Student: What surface does this minibinder cover? Its target is a nucleotidyltransferase family protein from Aneurinibacillus migulanus.

Target: MMIKNHKDIVDLIQNDDMMIEILNIVKSLKLSDCWICAGIIRNKIWDALHGFEEPTEITDVDVVYFNLTYIDEEIDKSIEERLYSVNPNINWSVKNQARMHRRNGDHPYKSTEDAVSKFPETATAIAVRLNDENNIDLLTPYGIEDLVNLIVRPTKHFIQNNFIKAEIYEDRLHKKNWEVRWHKLNIMHMT

Starting binder: MSARDRIRESVFESADDDQLSFSDLMLDALEAAGVDPVEVNGATPAEFERLLDRLAAAYERDQAR

Predicted structure:
């Protein structure tokens, strides 16, 4: 399947009943600046671009949101428990980005978009939600070009004068071993 | 295995996480040493090796209490 632009990504998600179910569940949480992100979206686009008839099964869903008022990790854990009761076949991860900067060794994030822009790969720095009008919103801090052209490239956050982040990126590539399934990927190594 | 070696090997969480974070061991060691996790960013390799020495020493003292 050819995925070339923003509309093609929206159409791909719109035509996936499981994805739409997940987006509706997450919308019902009514969390501020709340999106699903990263692997679930990236893998779906990579599957489509490889023409797979049997797509990667959705087993993990990363929910990210931003709330400066209620930042206790136990709040996120209680939300995960609610989501599990709704769909126990998914490993739900809920993370208020307002609390994640210490764990990640970053300055405090300003928004969900700011946090997503600091993910390891530009192709992983993508998020989606259903808006109030039930239309699909895409969050793409680096655009979609690397993703639709099958380029695996680190974000600026993982390149710029950061020995530790560069090591994490290379270790992640080794462990993920993405090219075994997605053989058309062009993977950019930092050394 | 020494505390230093355990901390070094544990710095990165599982590669399966799309938001890569410091391990609990690394964060515990940073807290024990009074080092803000932000200060790890930008360290040169030599600075990071010296930091690991400080983290290991502080962590071992904290565990002995």
């Amino acid at each position: 399947m050819m995925i070339k632009n923003h509309k093609d990504i929206v159409d791909l998600i719109q035509n996936d009943d499981m994805m739409i179910e997940i987006l509706n569940i997450v919308k019902s949480l009514k969390l501020s600046d709340c999106w699903i992100c990263a692997g679930i979206i990236r893998n779906k686009i990579w599957d489509a671009l490889h023409g797979f008839e049997e797509p990667t099964e959705i087993t993990d869903v990363d929910v990210v949101y931003f709330n400066l008022t209620y930042i206790d990790e136990e709040i996120d854990k209680s939300i995960e428990e609610r989501l599990y009761s709704v769909n126990p076949n998914i490993n739900w991860s809920v993370k208020n980005q307002a609390r994640m900067h210490r764990r990640n060794g970053d300055h405090p994030y300003k928004s969900t978009e700011d946090a997503v822009s600091k993910f390891p790969e530009t192709a992983t720095a993508i998020a989606v939600r259903l808006n109030d009008e039930n239309n699909i919103d895409l969050l793409t801090p680096y655009g979609i070009e690397d993703l639709v052209n099958l380029i695996v490239r680190p974000t600026k956050h993982f390149i710029q004068n950061n020995f530790i982040k560069a090591e994490i990126y290379e270790d992640r590539l080794h462990k993920k071993n993405w090219e075994v399934r997605w053989h058309k990927l062009n993977i950019m190594h930092m050394t | 295995m020494s505390a230093r070696d355990r901390i070094r090997e544990s710095v990165f969480e599982s590669a399966d996480d799309d938001q890569l974070s410091f391990s609990d061991l690394m964060l515990d060691a940073l807290e024990a040493a009074g080092v803000d996790p932000v200060e790890v960013n930008g360290a040169t390799p030599a600075e990071f090796e010296r930091l690991l020495d400080r983290l290991a020493a502080a962590y071992e003292r904290d565990q002995a209490r």

Tutor: Mostly helices and loops, mixing charged and hydrophobic side chains. Every structure and outcome here is a computed view of that interface, not a measurement. Each trial alters the best design so far, the reference.

Student: Binder S21 touches target R103 and N104, and binder P37 touches R102. Is swapping S to N at position 21 and P to H at position 37 an upgrade?

Tutor: No, a predicted downgrade. H37 hydrogen-bonds to target D106's backbone, but binder L20 loses some packing. Neither swap can be singled out.

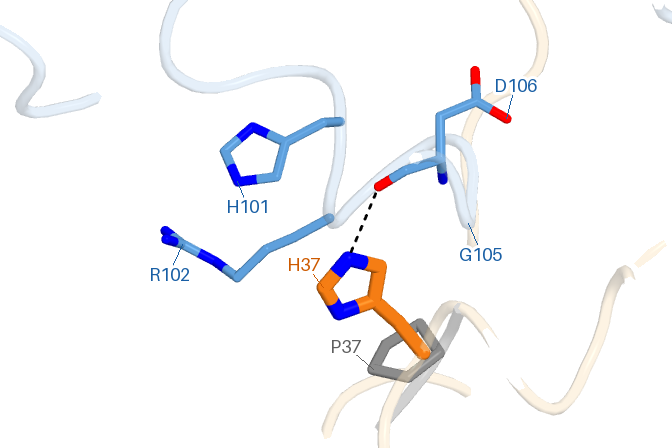
P to H at position 37 near target R102 and D106, with the old side chain gray, the new orange and the target blue. Only one of the repeated predictions is pictured each time, with dashes for its possible hydrogen bonds; only those that persist from model to model count as bonds in the text.

Student: Binder V40 grazes target I164; N41 bonds to G105's backbone. Do V to M at position 40 and N to D at position 41 hurt?

Tutor: Yes, they are expected to. M40 meets I164, while D41 bonds to target N162 instead. Losing G105 may be the cost.

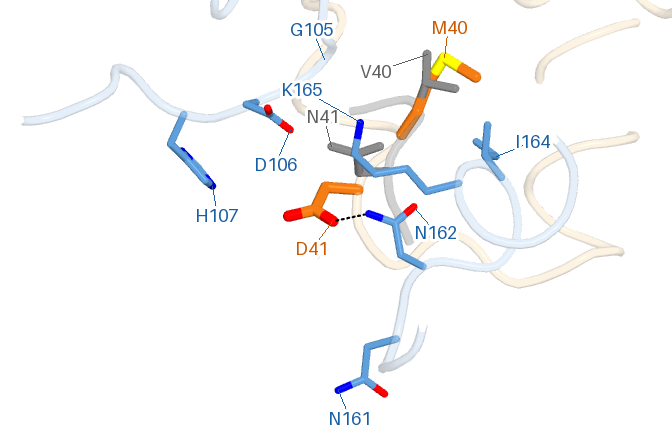
V to M at position 40 and N to D at position 41, near target G105, N162 and I164.

Student: Binder F22 contacts target R103 through G105; V38 touches D106. Would F to M at position 22 and V to Y at position 38 compromise the hold?

Tutor: Yes, the modelled hold loosens. Y38 bonds to target H107, but M22 leaves N104 and G105, which may prefer a flat ring.

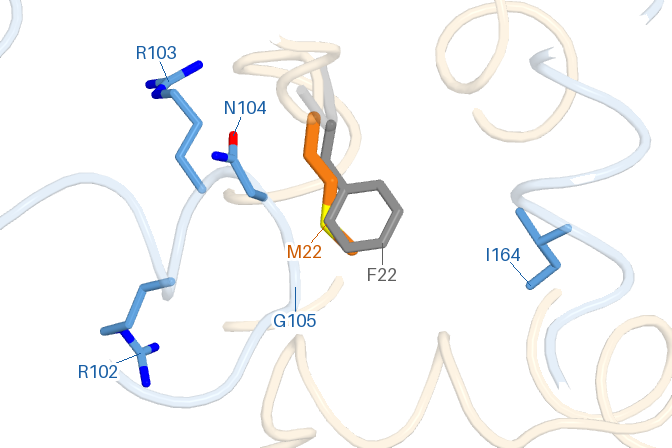
F to M at position 22, near target R103 through G105.

Student: Binder D16 pairs with target K176; F48 rests on F163 and I164. Would D to T at position 16 with F to I at position 48 bind less well?

Tutor: Yes, less well in the prediction. T16 bonds to target D62, and binder D17 takes over K176. I48 loses F163, possibly a useful aromatic contact.

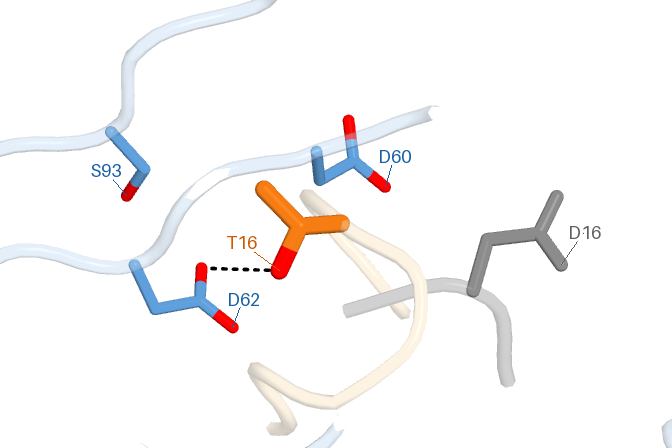
D to T at position 16 near target D62, with the old binder laid onto the new pose.

Student: Binder D17's backbone bonds to target R172; L20 lies against P120, F158, I168 and R172. Are D to Q at position 17 and L to D at position 20 an upgrade?

Tutor: No, a predicted sideways move. Q17 keeps the bond, and D20 trades its packing for a backbone bond to target N104. The leucine seems dispensable.

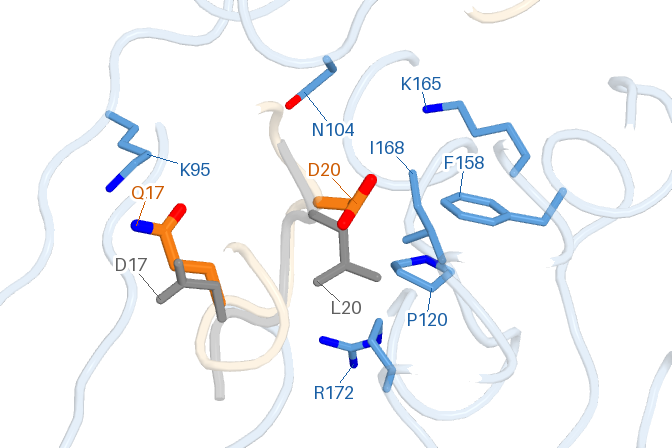
D to Q at position 17 and L to D at position 20, near target N104 and R172.

Student: Binder S21 bonds to target N104; A43 brushes F163. Do S to Y at position 21 and A to L at position 43 hurt?

Tutor: No, the computed interaction is about the same. L43 still only brushes F163. Y21 gains target P120 and I168 as binder L20 loses them, perhaps an even exchange.

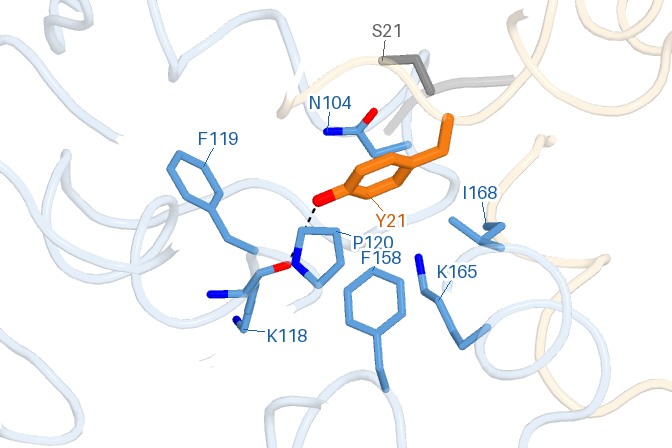
S to Y at position 21, near target P120, F158 and I168.

Student: Binder Q19 bonds to target Q97, and N41 to G105. Would Q to L at position 19 and N to H at position 41 compromise the hold?

Tutor: Yes, that is the prediction. L19 touches target D62 and F119, and H41 bonds to N104 and K165. Both original bonds vanish, which may explain it.

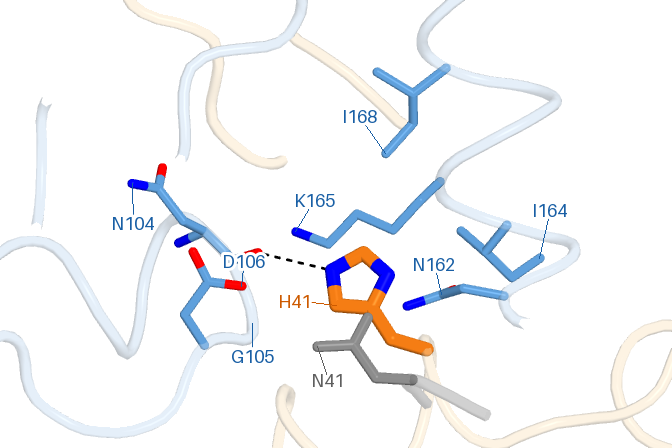
N to H at position 41, near target N104, G105 and K165.

Student: Binder F12 covers target E167 and I168; V40 skims I164. Would F to Q at position 12 with V to F at position 40 bind less well?

Tutor: Yes, far less well, as modelled. Q12 shifts to target D171 and K175, and F40 meets I164. Binder D18 loses target A38 and G39, suggesting a wider disturbance.

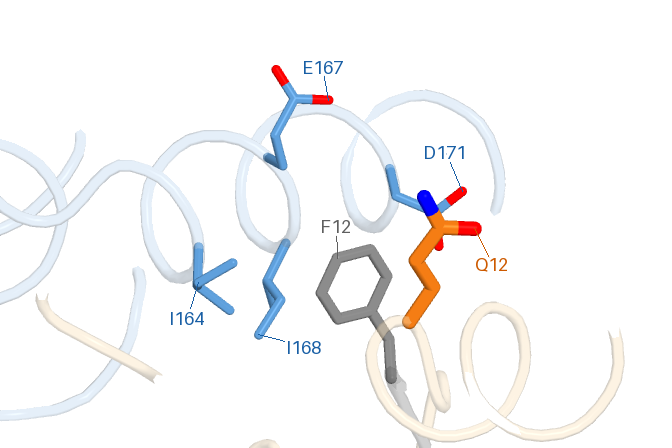
F to Q at position 12, near target E167, I168 and D171.

Student: Binder F22 lies along target R103 through G105, and V38 against D106. Are F to I at position 22 and V to T at position 38 an upgrade?

Tutor: No, a computed downgrade. T38 adds target H107, but I22, like methionine, loses G105, again suggesting the ring fits better.

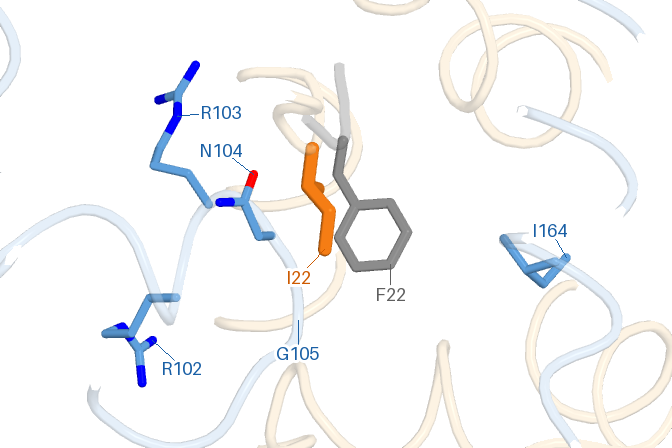
F to I at position 22, near target R103 through G105.

Student: Binder V38 touches target D106; A43 grazes F163. Do V to H at position 38 and A to I at position 43 hurt?

Tutor: Yes, predicted binding suffers. H38 leaves D106 for target H107, and I43 hardly engages. Compact valine may suit this loop better.

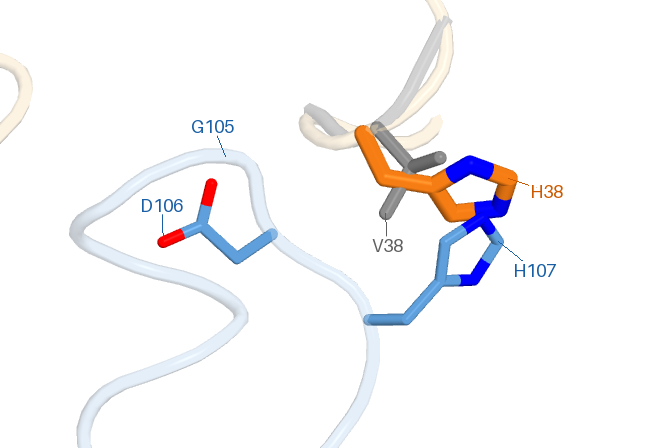
V to H at position 38, near target D106 and H107.

Student: Binder F12 rests on target E167 and I168; D36 skims R102. Would F to Y at position 12 and D to G at position 36 compromise the hold?

Tutor: Yes, it is expected to weaken. Y12 exchanges E167 for target I164, and G36 makes no lasting contact. Removing an acid near R102 may contribute.

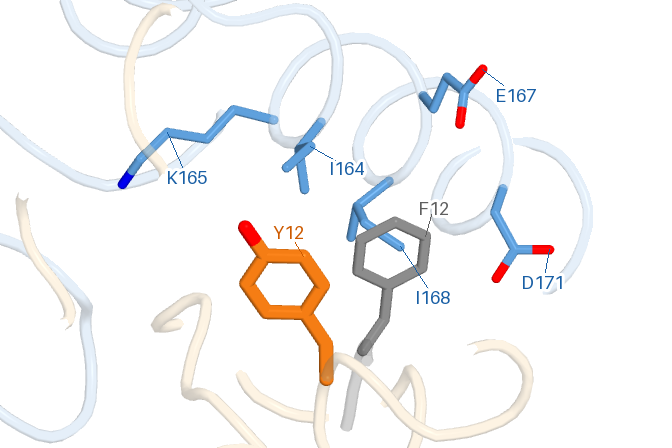
F to Y at position 12, near target I164, E167 and I168.

Student: Binder D18 pairs with target R42 and R172; binder P37 touches R102. Would D to K at position 18 with P to M at position 37 bind less well?

Tutor: Yes, by prediction. M37 adds target G105. K18 pairs with target D62 but loses both arginines and approaches K95, so positive charge probably fits poorly.

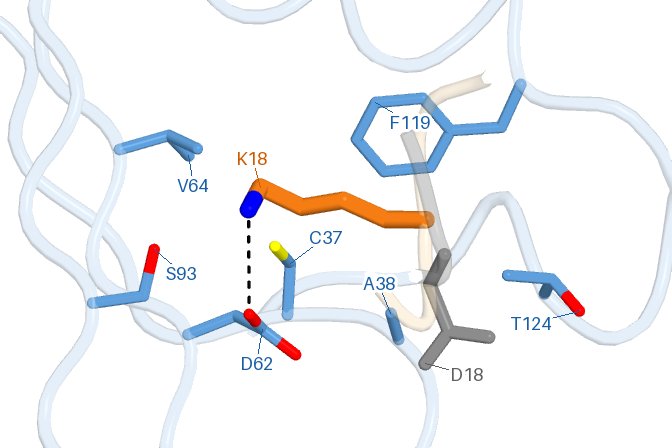
D to K at position 18, near target D62 and F119.

Student: Binder F12 contacts target E167 and I168; S23 brushes R103. Are F to I at position 12 and S to K at position 23 an upgrade?

Tutor: No, a modelled downgrade. I12 only grazes target D171 and K23 finds no steady partner, so the lost packing apparently goes unreplaced.

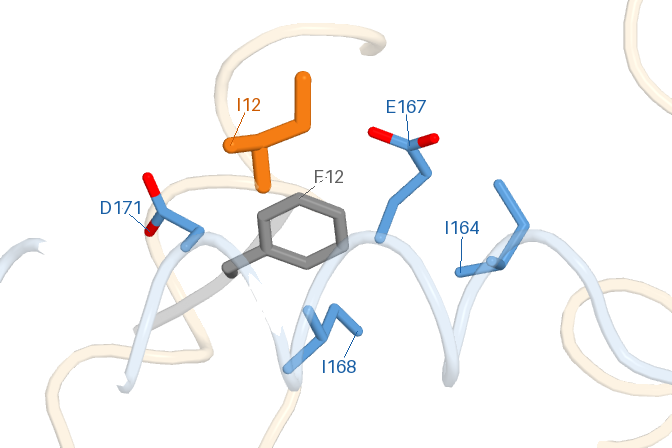
F to I at position 12, near target E167, I168 and D171.

Student: Binder L20 sits among target P120, F158, I168 and R172; N41 bonds to G105. Do L to G at position 20 and N to T at position 41 hurt?

Tutor: No, they are predicted to help, and both enter the reference. T41 keeps the G105 bond that aspartate and histidine lost. G20 makes only light contact, perhaps letting the loop resettle, as binder Q19 reaches target N104 and F22 reaches I168. Either swap could be responsible.

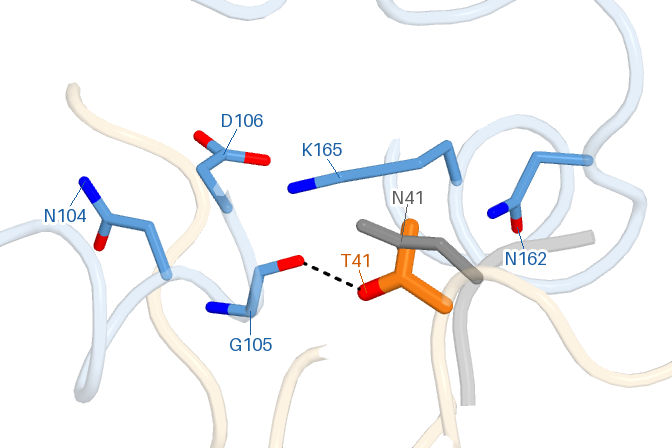
N to T at position 41, near target G105 and K165.

Student: Binder T44 skims target F163; A46 has no steady partner. Would T to N at position 44 and A to E at position 46 compromise the hold?

Tutor: Unlikely; the computed hold stays similar. Both remain about as detached, which is probably why.

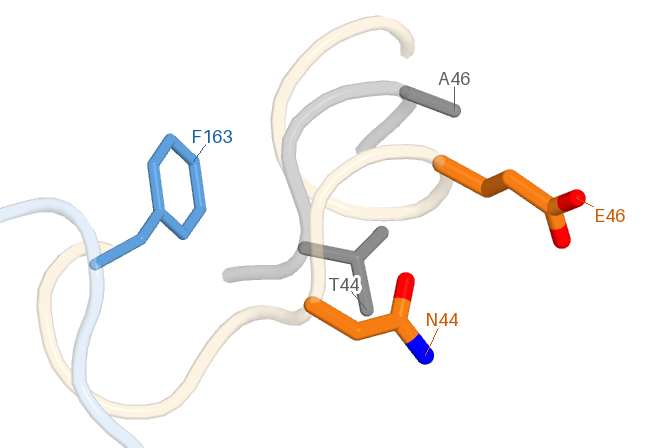
T to N at position 44 and A to E at position 46, near target F163.

Student: Binder D17's backbone bonds to target R172; D18 now pairs with target R42, R172 and K176. Would D to S at position 17 with D to N at position 18 bind less well?

Tutor: No, about as well, as modelled. S17 keeps the bond. N18 loses the salt bridges but bonds to target D62, so relief from charge repulsion may compensate.

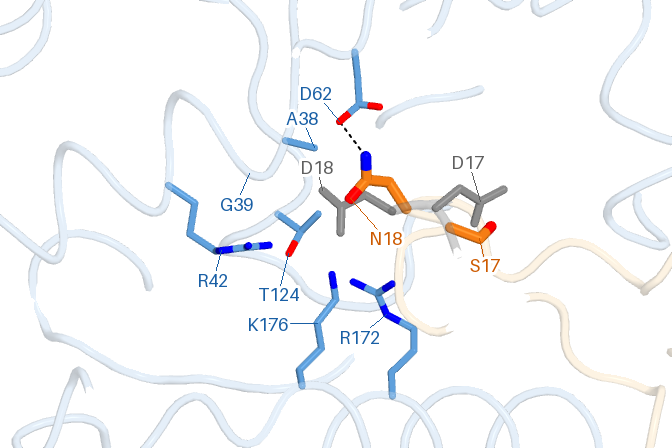
D to S at position 17 and D to N at position 18, near target R42, D62 and R172.

Student: Binder F12 now touches target F163, I164 and E167; S21 bonds to N104. Are F to R at position 12 and S to N at position 21 an upgrade?

Tutor: Yes, a large predicted upgrade, and both join the reference. R12 forms a salt bridge with target D171, binder R8 gains one with E167, and N21 lies against R103 and N104. Matching the target helix's acids plausibly helps, though neither swap is tested alone.

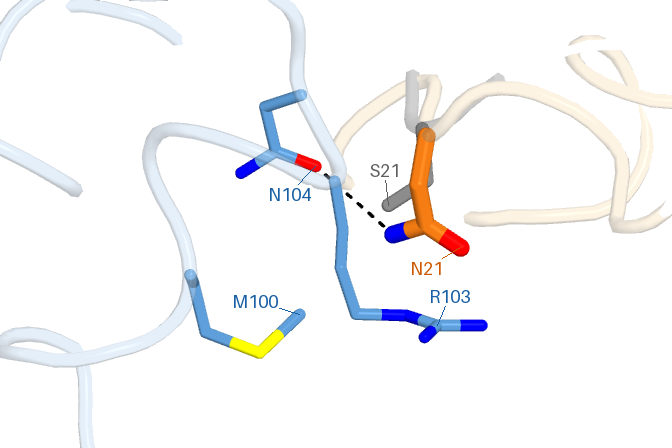
S to N at position 21, near target R103 and N104.

Student: Binder R12 pairs with target D171; V40 rests on I164. Do R to W at position 12 and V to Q at position 40 hurt?

Tutor: Yes, predicted binding falls sharply. W12 lies on target I168 and D171, binder R8 loses E167, and Q40 scarcely reaches I164. Lost charge pairing and lost packing could both matter.

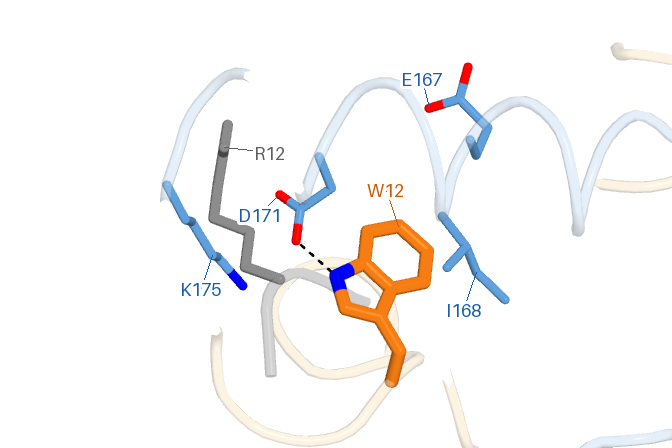
R to W at position 12 near target I168 and D171, with the old binder laid onto the new pose.

Student: Which design is best overall?

Tutor: The one carrying R12, G20, N21 and T41. It is predicted to bind far better than the start, with a confidently modelled interface.

Final binder: MSARDRIRESVRESADDDQGNFSDLMLDALEAAGVDPVEVTGATPAEFERLLDRLAAAYERDQAR

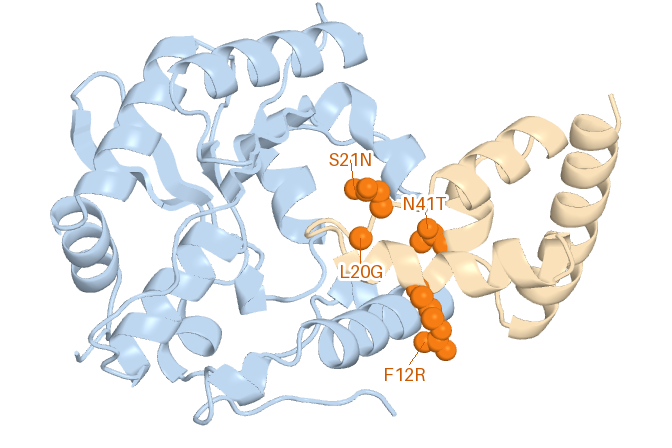
The final complex, with the target pale blue, the binder pale orange and changed side chains as orange spheres.

Student: What does this target want from a binder?

Tutor: The predictions favor arginines at binder positions 8 and 12, facing target E167 and D171, and a small polar residue at 41 that bonds to G105's backbone. In the binder's loop, they favor glycine at 20 with asparagine at 21, aspartate or asparagine at 18, and phenylalanine at 22 along target R103 through G105. They also favor keeping binder V38 against target D106, and hydrophobic V40 and F48 on the patch formed by F163 and I164.

Because the swaps come in pairs, each preference is an inference. With that caution, avoid lysine at binder position 18, uncharged replacements for R12, losing the rings at 22 and 48, and swaps at 41 that give up the bond to target G105.